Mutating a minibinder against a bacterial FMN reductase-like protein

The starting design was a 94-residue minibinder that laid its third and fourth helices against a bacterial NADPH-dependent FMN reductase-like domain-containing protein.

Target sequence: MTLKLQTIICSTRPGRVGPSIAKWFNEFANADGRFESELVDLAEFELPIYNEPNHPRLQKYEHDHTKAWSKSVDAADAYVYVIPEYNYCPPPSFTNALDYVYTEWNYKPCGFVSYGGVSGGLRSAQLAKQLVTTLKMMPMMEGVMVQMPWNLLDENKVFQASEHHEGSGKAMLEELEKWARALQSIRGKG

Starting binder: GRLHFNDEAKAELKKLYEVLMKPGSTREEIRAKFDEAMKEVQKQIGKKLSDELLDEMFDIMLVMARQDPNITEKAFREFMEFMAEGAKYEDNNQ

A model of the two together, with the target as the first chain:
Amino acid sequence: MTLKLQTIICSTRPGRVGPSIAKWFNEFANADGRFESELVDLAEFELPIYNEPNHPRLQKYEHDHTKAWSKSVDAADAYVYVIPEYNYCPPPSFTNALDYVYTEWNYKPCGFVSYGGVSGGLRSAQLAKQLVTTLKMMPMMEGVMVQMPWNLLDENKVFQASEHHEGSGKAMLEELEKWARALQSIRGKG
Amino acid sequence: GRLHFNDEAKAELKKLYEVLMKPGSTREEIRAKFDEAMKEVQKQIGKKLSDELLDEMFDIMLVMARQDPNITEKAFREFMEFMAEGAKYEDNNQ
């Protein structure tokens, strides 16, 4: 069966570079062929700071934005989060999106395409890995680090990946496939 | 534009890569090779980097090596080039 991947743009601020990087990875993942990848922009869900009254494990969602997010999350077999590093941490939008739903995440693997300055978003990705384990997810050890991404945009603001980004992306997708198939089997979809 | 290491820096980066990827290398052995490579990098970019920034770069390199234990020498050099380019524009030490 074809595995469904979501490449998720996790930044929401005006002027963000995340969409360009995510567009590259989404195309890269589709060209690789292990997954069918959909580009998902978190900003388009317009999630306010967490406002559901019921615990998400109950799946008793009151708001349309939550129901839309739940449907999107539920549809994927695996995720790649395209994530900036803000003050060492994931952006508040990412943490917020994780908080909104629970069961939809369960028994699914994820990877990170992190970005930032000198660190390439490394610290943000490492912290995010701790968070996703609370959702019964499996984060990949392999990941893509994009240092100084604003220096890697061409004249049309299109992100230009290097050999190191592509090699890391391939390694991440190879591992992600193994886990996605194993966990899909656990969920009874395999 | 983009920073590409000259031959002197490449030679030192190769030695660093070998120690970094060799099983059993100590943190001290890796740091010594990192310091030698950064001498050539600083010479090429014309800027002395602060001790704090060099410490940070070293730690980032170690985490990268854990994340991609099969990184090729060329990909490692590109990673270090991107890092050094970013570091060039940081507020410098004395």

On binder helix 3, Ile60, Val63 and Met64 covered a largely nonpolar patch formed by target Val118, Ser119, Leu122 and Met145, while Glu56 paired with target Arg123. Helix 4 set Phe79 and Phe82 against target Gln147 and His164. Below, every mutation is in the binder, and every residue numbered above 100 belongs to the target. All structures and outcomes were computational predictions, not measurements.

Each mutant was made from, and compared with, the best design so far, called the baseline.

1. Gly86Tyr put a large ring on helix 4, where glycine had grazed target Val118 and Met148. The mutant ranked lower. It could not be placed reliably on the target, perhaps because the ring lacked room.

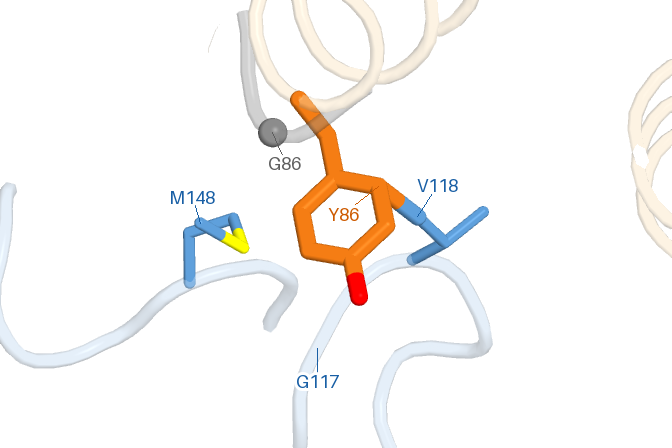
Gly86Tyr near target Gly117, Val118 and Met148, with the old residue gray, the new one orange and the target blue. Throughout, dashed lines are the polar contacts of just the one model drawn; the text follows the consensus of the predictions, so the two can differ.

2. Met57Tyr + Gln67Lys + Phe82Trp changed two helix 3 residues with only glancing contacts, along with a ring that rested on target Gln147, Leu152, Ser162 and His164. The combination ranked far worse and gave no dependable pose. Tryptophan may have been too bulky, although its effect was not isolated.

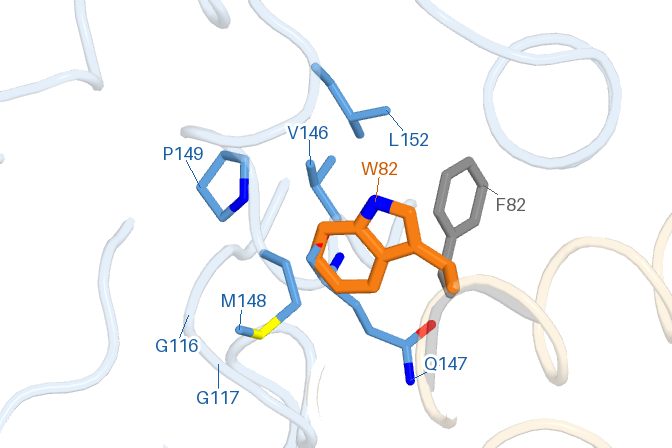
Phe82Trp overlaid on the baseline pose, near target Gln147, Met148 and Leu152.

3. Lys74Met removed the helix 4 charge that formed a salt bridge with target Glu163. It was predicted to weaken binding, and the binder's position became uncertain. A nonpolar side chain probably suited this acidic neighbor less well.

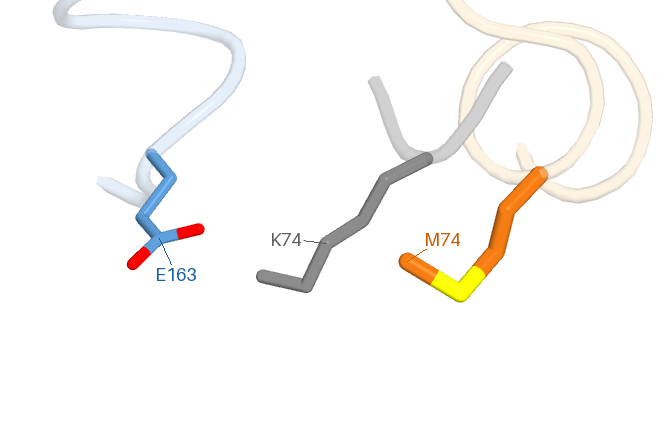
Lys74Met beside target Glu163.

4. Ala75Thr + Phe79Ser + Phe82Thr placed small hydroxyl-bearing side chains at three positions that touched target His164. The ranking was essentially unchanged, and the baseline stayed. Thr75 still met His164, Ser79 made a backbone hydrogen bond with Gln147, Thr82 lay against Gln147, and Val63 reached Gln126. These contacts may have offset the loss of both rings and of two polar links to Glu163.

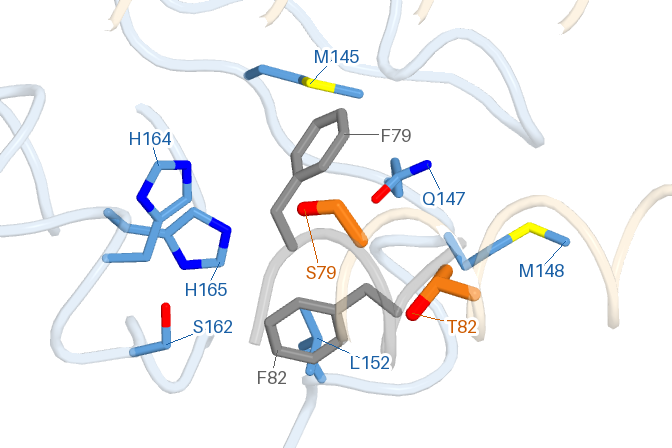
Phe82Thr and Phe79Ser near target Met145, Gln147, Leu152 and His164.

5. Pro69His + Thr72Arg + Phe79His altered two loop residues with little or no target contact, and the ring lying on Met145, Gln147 and His164. This mutant ranked far lower, with no trustworthy pose. Since Phe79 had already proved replaceable in one setting, the loop changes may have contributed.

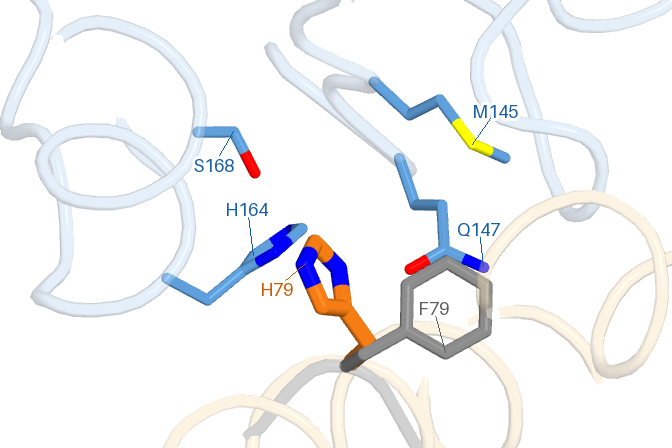
Phe79His overlaid on the baseline pose, near target Met145, Gln147 and His164.

6. Ile60Glu introduced an acid where isoleucine had nestled against target Val118, Ser119 and Leu122. It was predicted to destabilize the complex severely. No clear binding arrangement emerged, probably because burying a charge against nonpolar groups costs it favorable interactions with water.

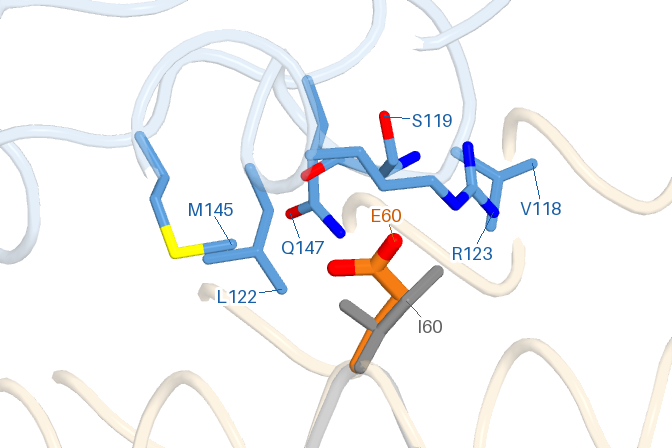
Ile60Glu overlaid on the baseline pose, near target Val118, Ser119 and Leu122.

7. Glu78Arg reversed the charge of a residue that sat near acidic target Glu163 and hydrogen-bonded to the backbone of Glu163 and His164. The change was expected to hurt, and it left the pose unresolved. Those backbone bonds apparently mattered more than the repulsion, and an arginine side chain cannot replace a carboxylate as an acceptor.

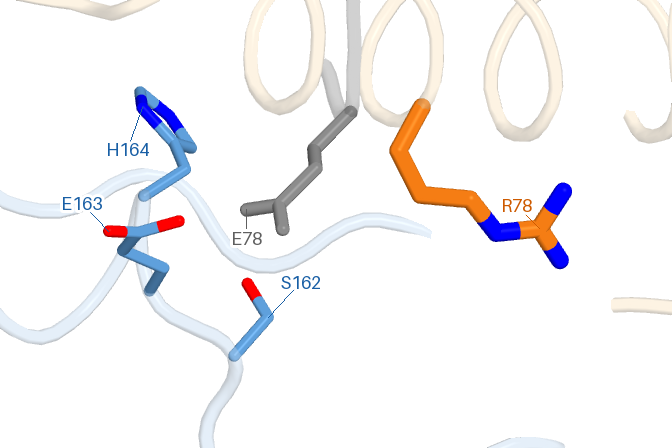
Glu78Arg beside target Ser162, Glu163 and His164.

8. Asp68Tyr enlarged a loop residue that had only brushed target Ser168. The mutant ranked higher and became the baseline. Tyrosine lay across His164, Gly167 and Ser168, suggesting that its broad ring covered helix surface beyond the reach of aspartate.

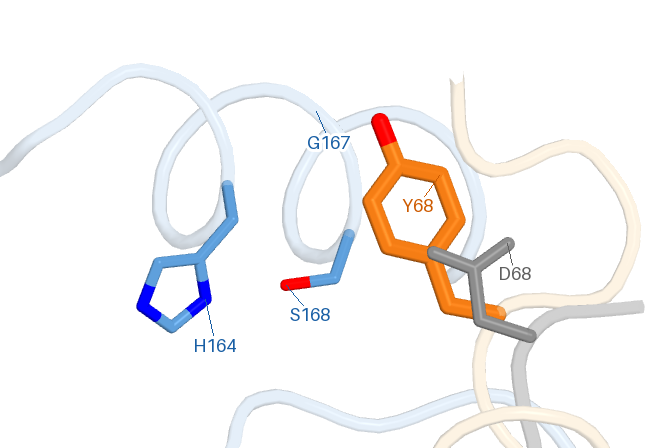
Asp68Tyr beside target His164, Gly167 and Ser168.

9. Tyr68Ile + Ala75Arg + Gln94Met replaced the new ring, an alanine tucked against target Glu163 and His164, and a terminal residue that skimmed target Tyr88. The set ranked far worse and could not be docked with confidence. Loss of the ring or crowding at position 75 could have been responsible.

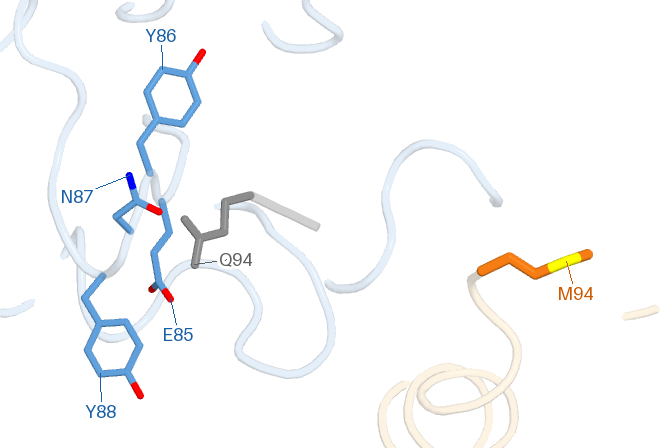
Gln94Met overlaid on the baseline pose, near target Glu85, Tyr86, Asn87 and Tyr88.

10. Phe82His put a smaller, polar ring where phenylalanine now met target Leu152, Ser162, His164 and His165. Predicted to strengthen binding greatly, it was carried forward. His82 fitted against Gln147, Leu152 and His164 and hydrogen-bonded to the last, while Met64 regained contact with Met145. Histidine probably matched this partly polar site better while preserving ring packing.

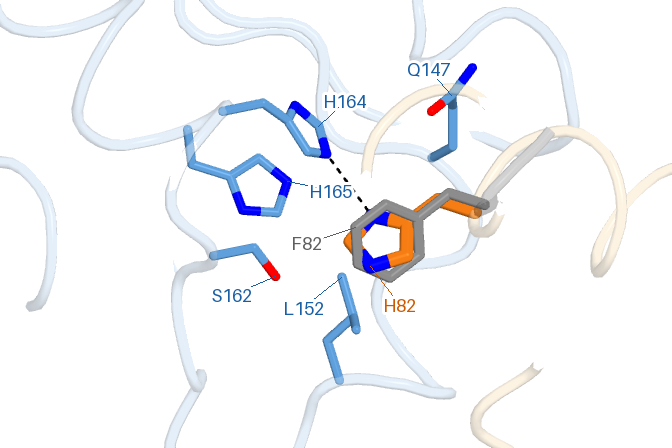
Phe82His among target Gln147, Leu152, Ser162, His164 and His165.

11. Ile60Met substituted a longer, unbranched chain for the one touching target Val118 and Ser119. The result ranked far lower. Methionine contacted Ser119 and Leu122, and Gln67 gained contacts, but Met64 left Met145 and Met83 left Val118. The extra length may have disturbed neighboring packing.

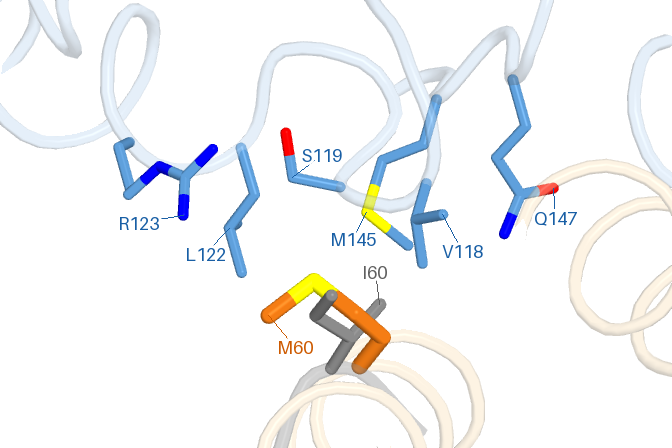
Ile60Met near target Val118, Ser119, Leu122 and Met145.

12. Glu85Thr shortened a helix 4 residue in marginal contact with target Asn151. It was expected to hurt considerably. That contact stayed marginal, His82 switched its hydrogen bond from His164 to Ser162, and Met83 reached Gln147. These small shifts did not clearly explain so large a drop.

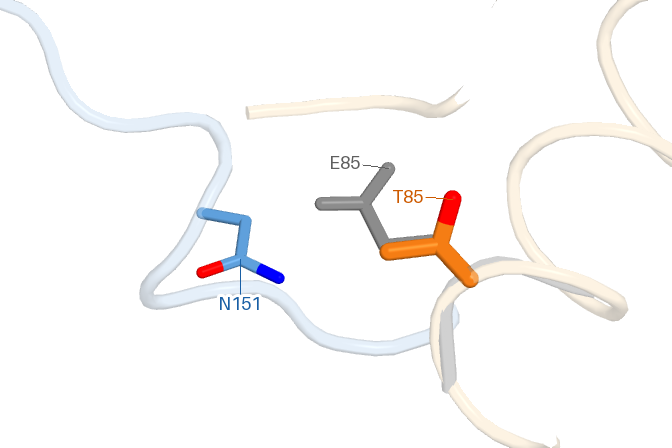
Glu85Thr beside target Asn151.

13. His4Tyr + Ile60Val + Met64Asp changed a loop residue with no lasting target contact, the isoleucine on Val118 and Ser119, and the methionine on Met145. The mutant ranked better, and all three mutations entered the baseline. Tyr4 remained unengaged, Val60 met Ser119 and Leu122, and Asp64 kept the Met145 contact while hydrogen-bonding to His164 in place of His82. Glu78 also gained a bond to Ser162. The rearranged polar network may have helped, but no mutation could be credited alone.

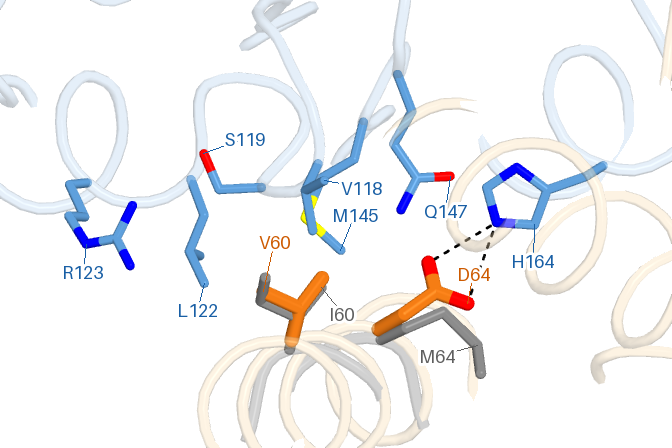
Ile60Val and Met64Asp near target Ser119, Leu122, Met145 and His164.

14. Glu56Asp + Val60Ile + Lys88Tyr shortened the acid paired with target Arg123, enlarged the valine on Ser119 and Leu122, and replaced a lysine lacking a steady partner. Together they ranked worse. Ile60 added Val118 and Tyr88 found no stable contact, while Asp56 scarcely reached Arg123 and Glu78 lost its bond to Ser162. The broken salt bridge was a plausible cause.

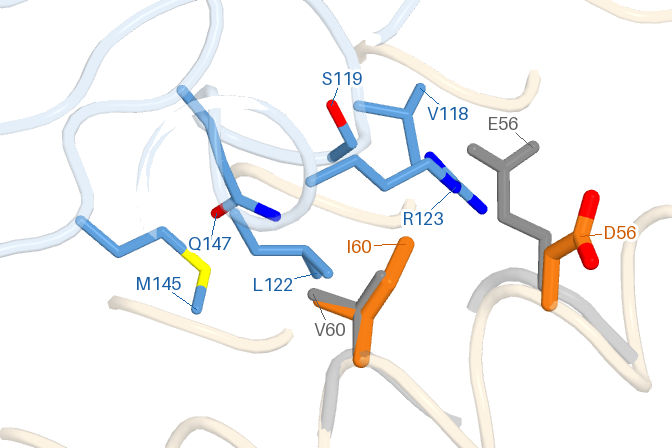
Val60Ile and Glu56Asp near target Val118, Leu122 and Arg123.

15. Val60Ile + Tyr68Asn + His82Tyr changed the same valine, the ring spanning target His164, Gly167 and Ser168, and the histidine on Gln147 and Leu152. Binding was predicted to weaken. Asn68 hydrogen-bonded to Ser168 and Tyr82 to Ser162, while Ile60 traded Leu122 for Val118. The new bonds seemingly could not repay the packing lost, notably at position 68.

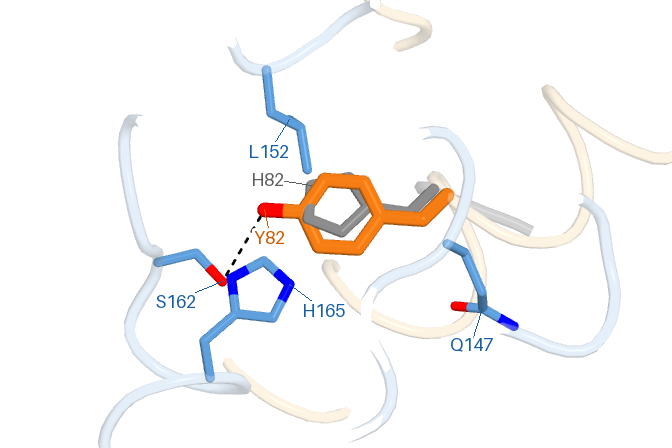
His82Tyr among target Gln147, Leu152, Ser162 and His165.

16. Val63Met + Asp64Asn + Tyr68Gly altered a valine on target Leu122, the acid bonded to His164, and the loop ring beside it. This combination ranked far lower. Met63 extended to Arg123, but Asn64 kept only Met145, Gly68 made almost no contact, and binder residues 72, 74 and 75 lost interactions with Glu163. A looser hold around Glu163 and His164 was the likely cost.

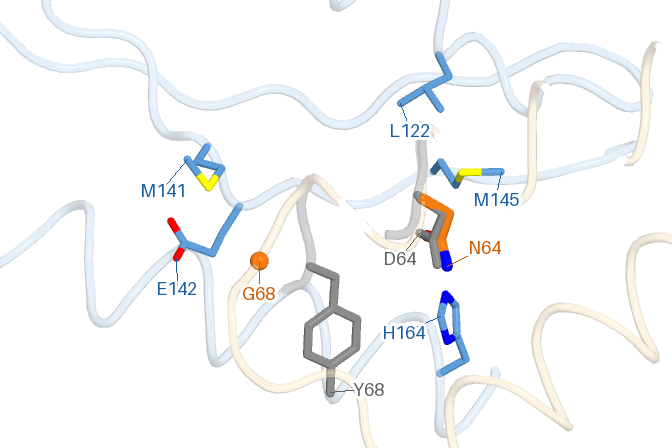
Tyr68Gly and Asp64Asn near target Met141, Glu142, Met145 and His164, with the baseline overlaid on the mutant's pose.

17. Met83Thr shortened a helix 4 side chain that bridged target Val118 and Gln147. The mutant ranked lower. Threonine hydrogen-bonded to Gln147 but gave up the packing, and Glu78 lost its bond to Ser162. Nonpolar reach appeared more useful here than an added hydroxyl.

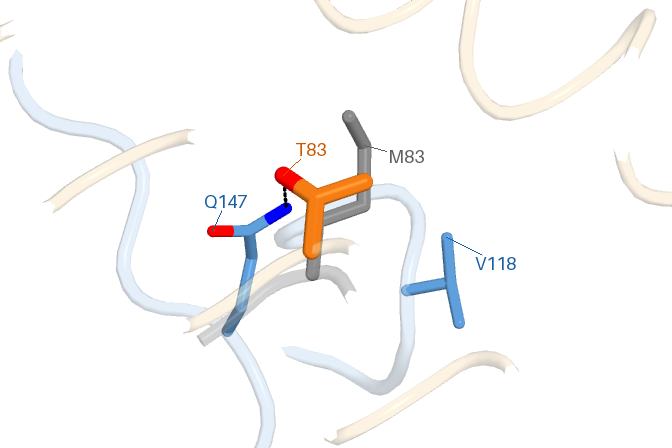
Met83Thr beside target Val118 and Gln147.

18. Arg2Asp + Asp64Met + Glu78Met replaced an arginine resting on target Leu152 and two acids hydrogen-bonded to the Ser162–His164 segment. They were predicted to destabilize the complex markedly. The binder shifted: Asp2 disengaged, Met64 only grazed Leu122, Met78 simply leaned on His164, and Tyr68 lost its packing. The acids had probably helped to fix the binder's orientation.

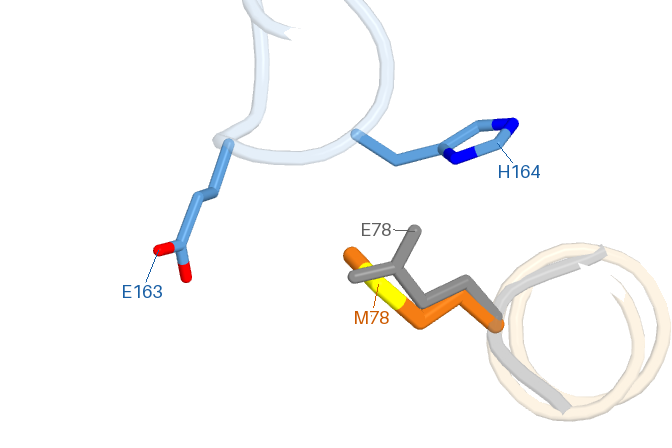
Glu78Met beside target Glu163 and His164, with the baseline overlaid on the mutant's pose.

The best design was mutant 13, which carried His4Tyr + Ile60Val + Met64Asp + Asp68Tyr + Phe82His. It ranked far higher than the start, and its interface was predicted with confidence.

Final binder: GRLYFNDEAKAELKKLYEVLMKPGSTREEIRAKFDEAMKEVQKQIGKKLSDELLDEMFDVMLVDARQYPNITEKAFREFMEHMAEGAKYEDNNQ

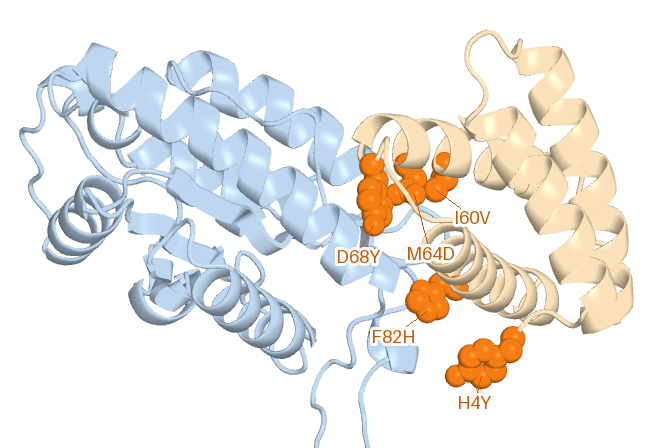
The final complex, with the target pale blue, the binder pale orange and side chains that differ from the start as orange spheres.

The predictions favored a binder that surrounded target His164 with rings and hydrogen-bonding groups. Single mutations supported tyrosine at binder position 68, histidine at 82, glutamate at 78 and lysine at 74. Aspartate at 64, bonded to His164, and glutamate at 56, long enough to reach Arg123, drew support only from combined mutants. Over target Val118 and Leu122, the predictions preferred a compact, branched hydrophobic residue at 60 and methionine at 83. They also favored glutamate over threonine at 85, which hydrogen-bonded to Asn151 in the final model.

The changes to avoid, by the same predictions, were an acid or a longer chain at 60, a bulky ring at 86, charge reversal at 78, and trading the packing at 68 or 83 for a lone hydrogen bond.